# Designing a minibinder for GemA

The target is the bacterial regulatory protein GemA.

Target sequence: MQGSQGKDFARKKDLAIIHAAKKRMGLDDESYRDLLEGVTSKGGTKQGKRSAADLTASERQAVIAEMERLGGQTAPRLKGKRIQPADERAPLLSKVYALLYHLDLSIEYALGILKQMFKDKAPARLEWANSSQLHKLVAALEYHKKRSAAKQ

Starting binder: QEEKEELINKIYYKLKGSLYEIIERIDDIYYEITEKLPDKEKAKLKKIRKKIHKILDKEIEEIYKEMRRNNQ

The predicted pose of the binder on its target:
Amino acid sequence: MQGSQGKDFARKKDLAIIHAAKKRMGLDDESYRDLLEGVTSKGGTKQGKRSAADLTASERQAVIAEMERLGGQTAPRLKGKRIQPADERAPLLSKVYALLYHLDLSIEYALGILKQMFKDKAPARLEWANSSQLHKLVAALEYHKKRSAAKQ
Amino acid sequence: QEEKEELINKIYYKLKGSLYEIIERIDDIYYEITEKLPDKEKAKLKKIRKKIHKILDKEIEEIYKEMRRNNQ
């Protein structure tokens, strides 16, 4: 009847949820570790963590919440086929997610940028953007990041 | 019944969480070891790491499916 049993289960459940979200979002390993580091450095800490196994309970909840915010909705099915990132697109999409987290911006903000750039050809979902659209989105978010840093 | 379903889900999450913690530690070791390795050796280890991930993930899902079948 040890309190450590309840904490151990909660930790194991959190790890399972985090990995399910990683798979759902299509994050590659580098982008996943960057997301963990970004989330766990939020709030003024200098060094974030890059392993989910090292997270505290509050850090795991923060990671879960951010992954839900970034990847929230299930990828839509089109006529019995699931839309998946292509190999080249997966690193770009993961970088978009990391930039959105770093800048504290929503997926809707990113979709708005794409709508401004591509009008009727803009994707309704980030996962549907082609490589060219993702490259331009990353560039726009990098400029946002530089403007935010210059104001400091 | 609800109690048996709750137990199955608890076992599933505990098992899945334990295996993903192992995966996280394997990944930690991989990145530490490969930091200074030549690209050829790094690629070989990356392939092994991906095999381990795939096997563990598959076994978790097989166990869950078996537990669900036995509960029908």
């Amino acid at each position: 009847m040890q309190g450590s049993q309840g904490k151990d289960f909660a930790r194991k459940k959190d790890l399972a949820i985090i990995h399910a979200a990683k798979k759902r979002m299509g994050l590659d390993d580098e982008s996943y570790r960057d997301l963990l580091e970004g989330v766990t450095s939020k709030g003024g800490t200098k060094q974030g963590k890059r392993s989910a196994a090292d997270l505290t309970a509050s850090e795991r909840q923060a990671v879960i919440a951010e992954m839900e915010r970034l990847g929230g909705q299930t990828a839509p099915r089109l006529k019995g086929k699931r839309i998946q990132p292509a190999d080249e697109r997966a690193p770009l999409l993961s970088k978009v997610y990391a930039l959105l987290y770093h800048l504290d911006l929503s997926i809707e903000y990113a979709l708005g940028i794409l709508k401004q750039m591509f009008k009727d050809k803009a994707p309704a979902r980030l996962e549907w953007a082609n490589s060219s659209q993702l490259h331009k989105l990353v560039a726009a978010l990098e400029y946002h990041k530089k403007r935010s840093a210059a104001k400091q | 019944q609800e109690e048996k379903e709750e137990l199955i889900n608890k076992i599933y999450y505990k098992l899945k969480g334990s295996l993903y913690e192992i995966i996280e530690r394997i990944d930690d070791i991989y990145y530490e070891i490969t930091e200074k390795l030549p690209d050829k050796e790094k690629a070989k280890l990356k392939k092994i790491r991906k095999k381990i991930h795939k096997i563990l993930d598959k076994e978790i899902e097989e166990i869950y499916k078996e537990m669900r079948r036995n509960n029908q």

All structures and mutation effects here come from computer prediction, and none are measured.

## Trial 1

Problem: Are Y20R and R49Y together expected to enhance or reduce affinity?

Solution: They are expected to reduce it sharply. In the baseline, binder Y20 rests against target A16 and H19, and binder R49 forms a salt bridge with target D29. The variant cannot be placed reliably, so neither substitution can be singled out.

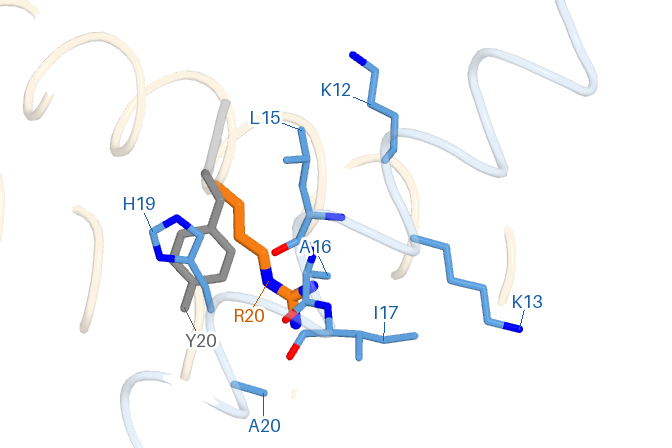
Y20R overlaid on the baseline pose near target A16 and H19, with the old side chain gray, the new one orange and target residues blue. Here and below, any dashes link polar atoms that lie close in one sampled model; a bond that most other predictions lack is treated as absent in the text.

## Trial 2

Problem: Is predicted binding impaired by G17S, E24I and D57H?

Solution: Yes, severely, and no dependable pose emerges. Binder G17 grazes target K12, L15 and A16, E24 hydrogen-bonds to target H19, Y32 and S51, and D57 pairs with target K23. Isoleucine cannot make glutamate's side-chain hydrogen bonds, though any of the three mutations could be responsible.

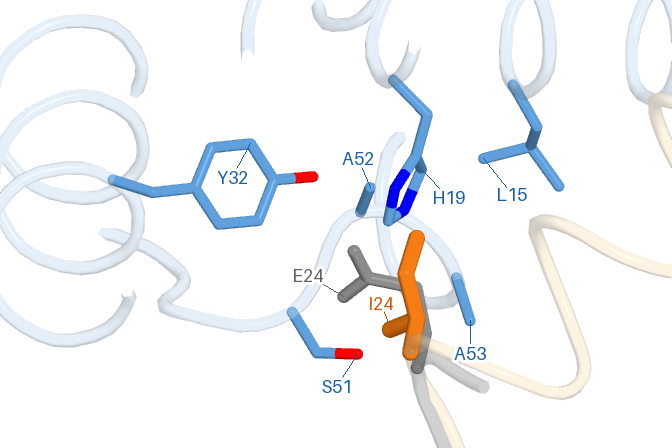
E24I overlaid on the baseline pose near target H19, Y32 and S51.

## Trial 3

Problem: Is the K10R, E24D, R49K variant predicted to be a poorer binder than the baseline?

Solution: No, a better one, and it becomes the baseline. Binder R10 and K49 keep their predecessors' contacts with target F9 and D29. As the binder repositions, the shorter D24 retains the hydrogen bond to target H19 but trades Y32, S51 and A52 for A53 and its backbone. The three mutations share the credit.

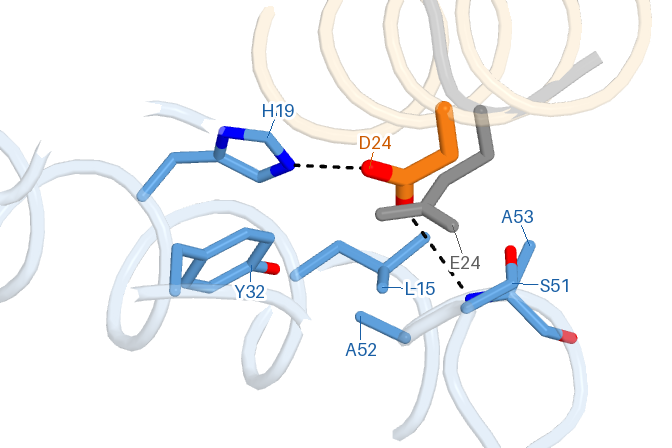
E24D near target H19 and A53, with the old binder overlaid on the new pose.

## Trial 4

Problem: Suppose we introduce R10Y. What happens to predicted binding?

Solution: It stays about level, and R10 is kept. The binder moves somewhat, but tyrosine leans on target F9 just as arginine does, suggesting that this contact needs no positive charge.

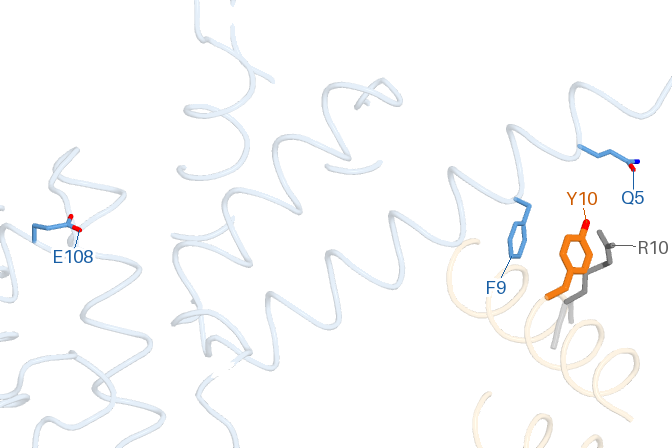
R10Y near target Q5 and F9.

## Trial 5

Problem: Is T34K expected to enhance or reduce affinity?

Solution: It is expected to enhance it, and joins the baseline. Binder T34 has no consistent partner, whereas the longer, positive lysine reaches target E30. That salt bridge may explain the gain, although the binder also resettles, with its Y13 replacing its K16 and Y20 against target A16.

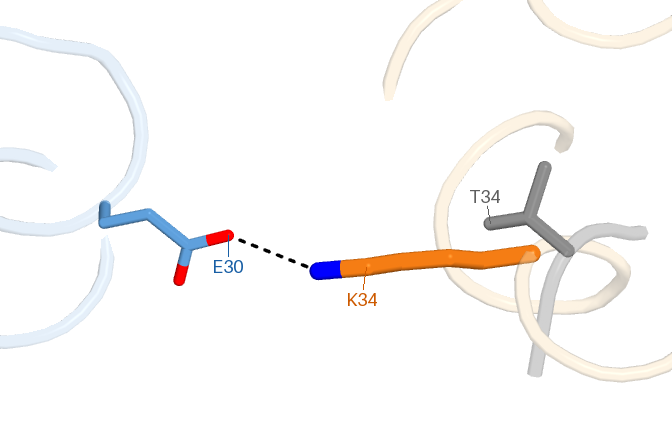
T34K near target E30.

## Trial 6

Problem: Is predicted binding impaired by G17W and S18I?

Solution: Yes, badly, leaving no trustworthy pose. Binder G17 skims the target helix and S18 lies against target K12. Bulkier side chains could plausibly wedge the helices apart here.

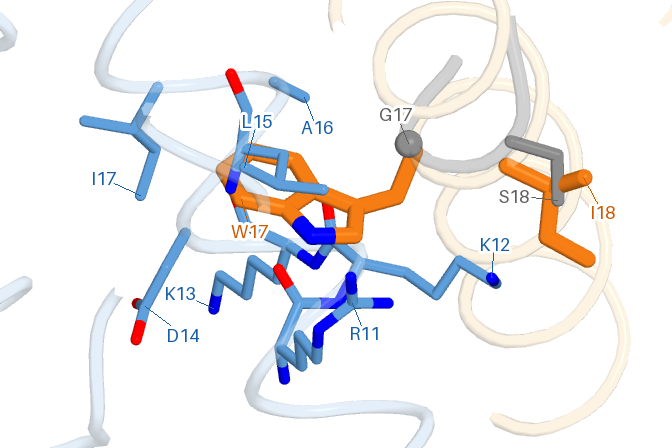
G17W and S18I overlaid on the baseline pose near target K12, L15 and A16.

## Trial 7

Problem: Is the D27R variant predicted to be a poorer binder than the baseline?

Solution: Yes, a poorer one. Binder D27 sits near the like-charged target D29. Arginine turns this into a salt bridge and touches target Y32 and R33, but it also approaches the positive target K22, and binder Y31 loses its hydrogen bond to target E30. An extra salt bridge does not guarantee improvement.

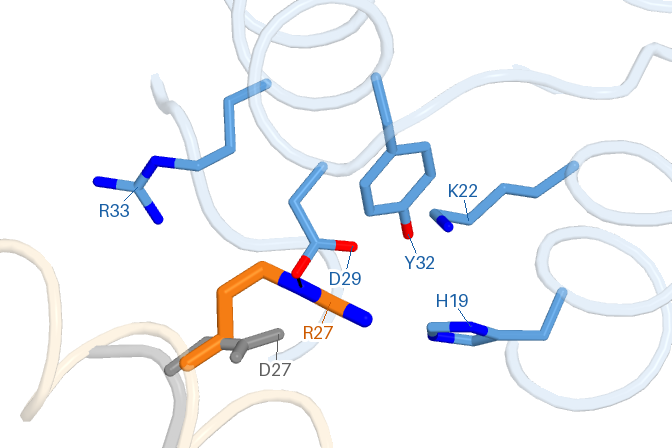
D27R near target K22, D29, Y32 and R33.

## Trial 8

Problem: Suppose we introduce E21R. What happens to predicted binding?

Solution: It falls steeply, and the complex can no longer be modelled with confidence. Binder E21 forms salt bridges with target R11 and K12. Reversing its charge probably turns both attractions into repulsions.

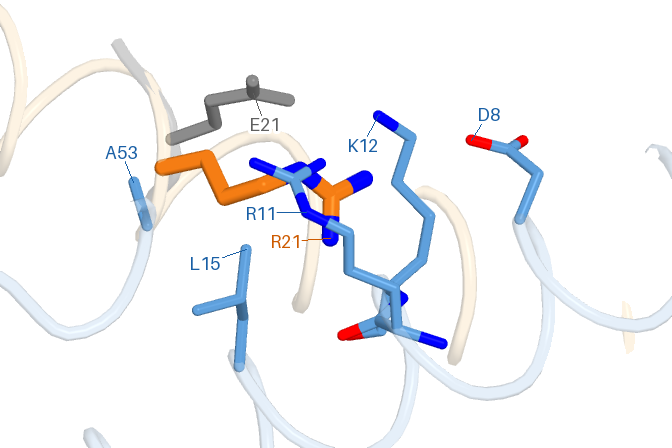
E21R overlaid on the baseline pose near target R11 and K12.

## Trial 9

Problem: Are K14M and I60V together expected to enhance or reduce affinity?

Solution: They are expected to enhance it, and both are carried forward. Binder K14 touches target F9, while methionine touches both F9 and K12 and may suit this spot by being flexible and uncharged. Binder Y20 regains target A16, and D57 pairs with target K23. Position 60 stays off the interface, but its contribution cannot be excluded.

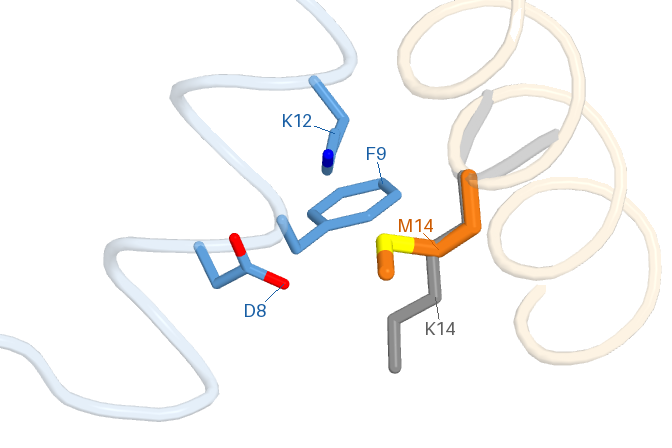
K14M near target F9 and K12.

## Trial 10

Problem: Is predicted binding impaired by Y13W and D24Q?

Solution: Yes, greatly. Binder W13 keeps tyrosine's contacts with target F9, K13 and A16. Q24 gives up aspartate's hydrogen bonds to target H19 and the A53 backbone, bonding to Y32 instead. That exchange is a plausible cause, though tryptophan's bulk may also matter.

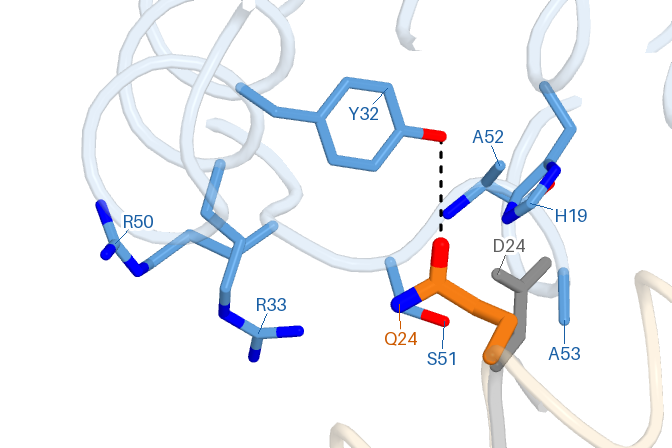
D24Q near target H19, Y32 and A53.

## Trial 11

Problem: Is the M14L, Y31D variant predicted to be a poorer binder than the baseline?

Solution: Yes, much poorer. Binder L14 preserves methionine's contacts. Binder Y31 spreads across target D29, E30 and R33, whereas aspartate gains a salt bridge to R33 but puts negative charge beside E30. This mixed-charge patch may prefer a broad, neutral ring, although Y31D is not tested alone.

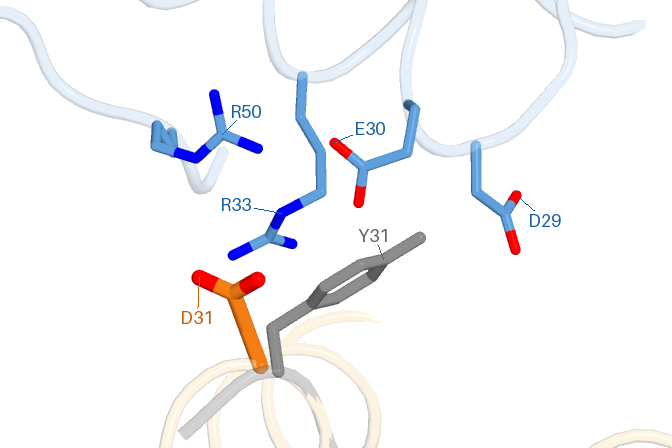
Y31D near target D29, E30 and R33.

## Trial 12

Problem: Suppose we introduce G17Q and Y31N. What happens to predicted binding?

Solution: It drops heavily, with no reliable placement. Glutamine adds bulk where binder G17 lies close to the target helix, and asparagine removes the ring covering target D29, E30 and R33. Either could be costly.

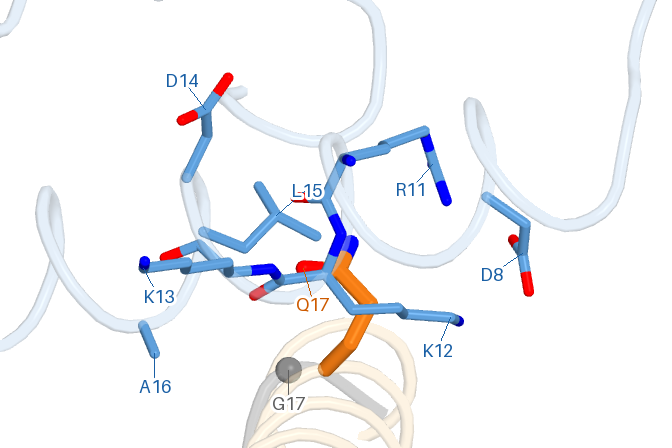
G17Q overlaid on the baseline pose near target K12, L15 and A16.

## Trial 13

Problem: Are D27K and Y64L together expected to enhance or reduce affinity?

Solution: They are expected to reduce it greatly. Like arginine before it, binder K27 pairs with target D29 while approaching target K22. The binder's Y20 loses target A16, and its D57 loses target K23. Position 64 has no regular target contact, but Y64L might disturb the binder's own fold.

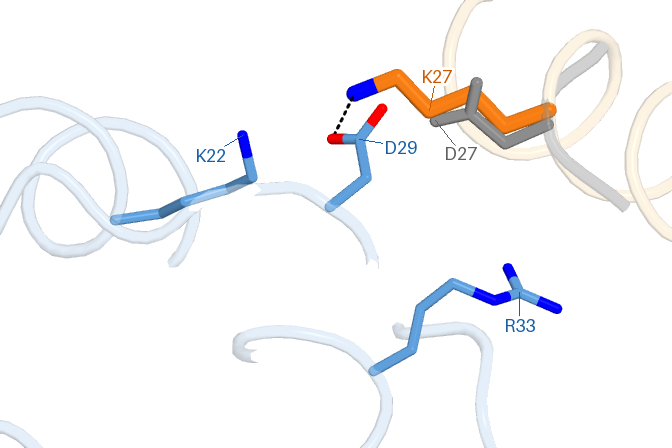
D27K near target K22, D29 and R33.

## Trial 14

Problem: Is predicted binding impaired by D27N?

Solution: Yes, it is impaired. Asparagine removes the like-charge pairing with target D29 and only brushes D29 and R33, while binder E21 slips off target L15. Neutral and positive replacements both fare worse, so aspartate's charge may help in a way the contacts do not reveal.

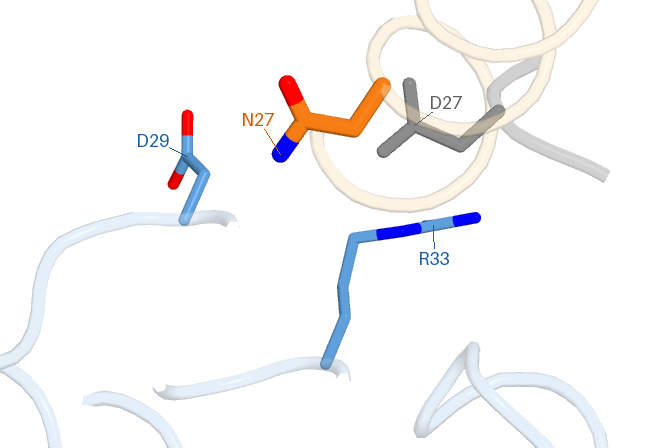
D27N near target D29 and R33.

## Trial 15

Problem: Is the M67F variant predicted to be a poorer binder than the baseline?

Solution: Yes, far poorer. Neither side chain at this position on the binder's second helix engages the target consistently. Binder Y20 loses target A16 and Y31 gains a hydrogen bond to target E30, but these changes hardly explain so large a drop.

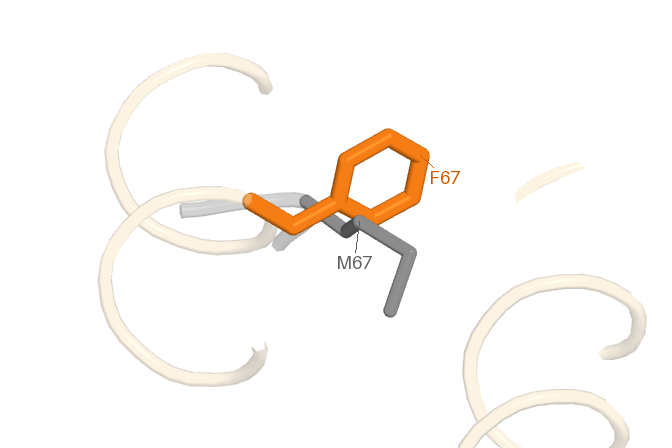
M67F, with no target residue close enough to draw.

## Trial 16

Problem: Suppose we introduce R10I and Y20H. What happens to predicted binding?

Solution: It decreases substantially. Binder I10 still meets target F9, but the smaller H20 keeps only target H19 and loses A16. The binder's D57 also parts from target K23. Since position 10 tolerates tyrosine, Y20H is the likelier cause, though this remains an inference.

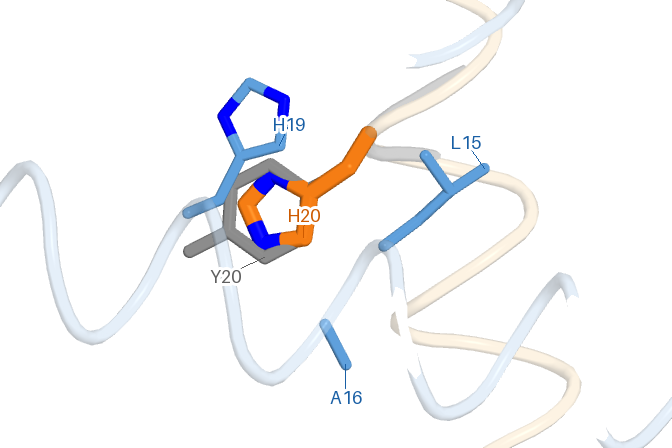
Y20H near target L15, A16 and H19.

## Trial 17

Problem: Are G17P and E21D together expected to enhance or reduce affinity?

Solution: They are expected to reduce it drastically, and the pose becomes uncertain. Proline at binder position 17 may distort the first helix. Aspartate keeps E21's charge but may be too short to reach target R11 and K12.

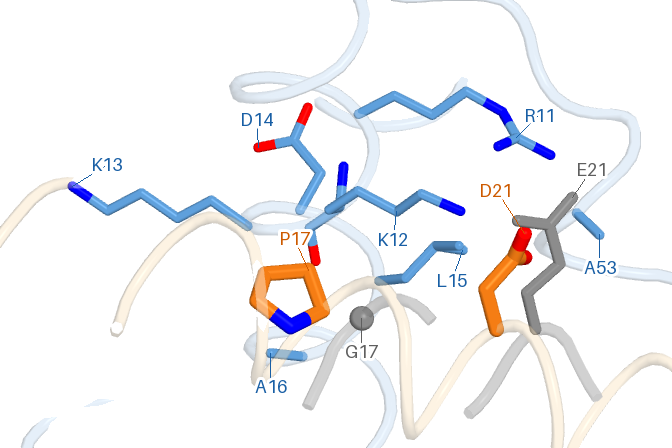
G17P and E21D overlaid on the baseline pose near target R11, K12 and L15.

## Trial 18

Problem: Is predicted binding impaired by I29V, D57E and E59P?

Solution: Yes, strongly. The binder changes position, and its E57 lacks aspartate's salt bridge to target K23. Binder positions 29 and 59 have no stable target partners, but proline could disrupt the second helix, so the lost bridge may be only part of the story.

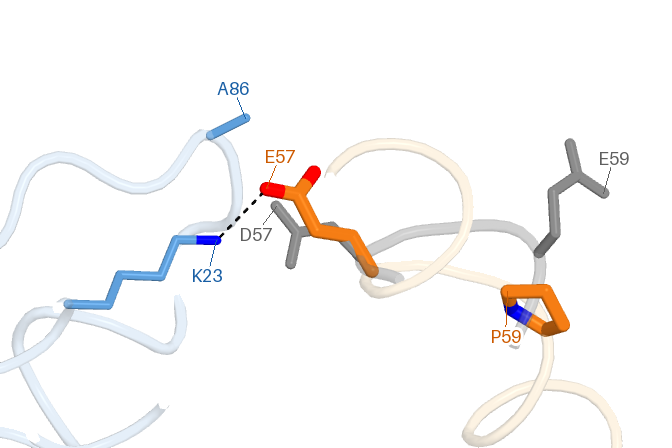
D57E and E59P with target K23 and A86, the old binder overlaid on the new pose.

## Trial 19

Problem: Is the D39G variant predicted to be a poorer binder than the baseline?

Solution: No, a roughly equivalent one, and D39 is kept. Binder position 39 makes no lasting target contact with either residue, and only binder Y31's contact with target D29 disappears.

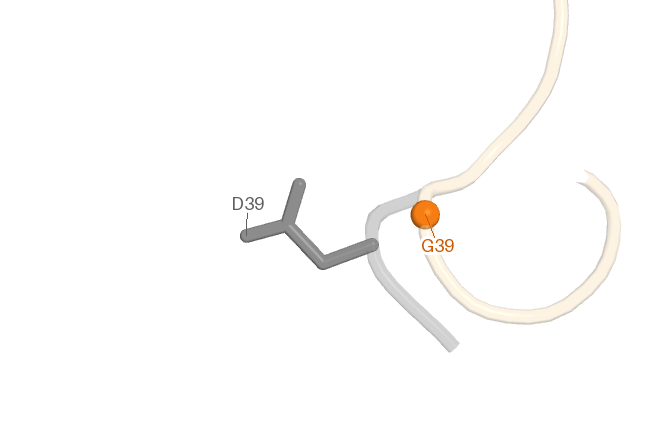
D39G, with no target residue close enough to draw.

## What GemA wants from a binder

The best design is the trial 9 baseline, carrying K10R, K14M, E24D, T34K, R49K and I60V. It is predicted to bind far better than the start, with a confidently modelled interface.

Final binder: QEEKEELINRIYYMLKGSLYEIIDRIDDIYYEIKEKLPDKEKAKLKKIKKKIHKILDKEVEEIYKEMRRNNQ

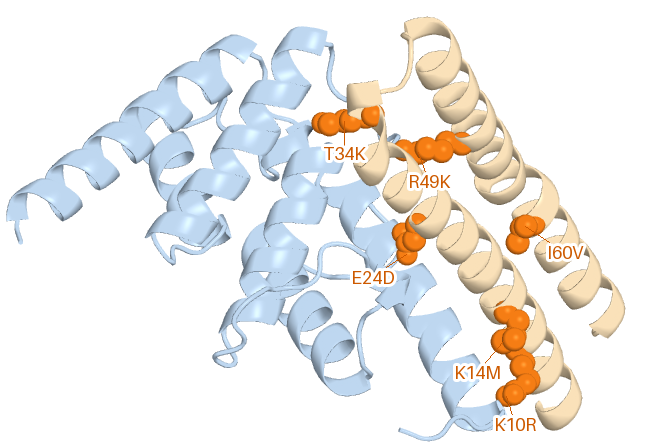
The final complex, with the target pale blue, the binder pale orange and side chains that differ from the start as orange spheres.

The predictions favor a first helix that covers target F9 with long or aromatic side chains at binder positions 10, 13 and 14, and lays tyrosines at 20 and 31 against the target's H19 and R33 regions. They favor glycine at 17, although every replacement comes with other mutations.

Among polar contacts, they favor binder E21 facing target R11 and K12, and a short acid at 24 bonding to target H19 and the A53 backbone. Binder R25, D28, K49 and D57 supply opposite charges for target D54, R33, D29 and K23, respectively. Lysine at 34 is favored too, although its bridge to target E30 is not a steady feature of the final model.

The predictions argue against reversing the charge at 21, replacing D27 merely because it neighbors another acid, or putting phenylalanine at 67, even though that position is off the interface. With less certainty, they also discourage crowding position 17, removing either tyrosine ring at 20 or 31, and placing proline within a helix.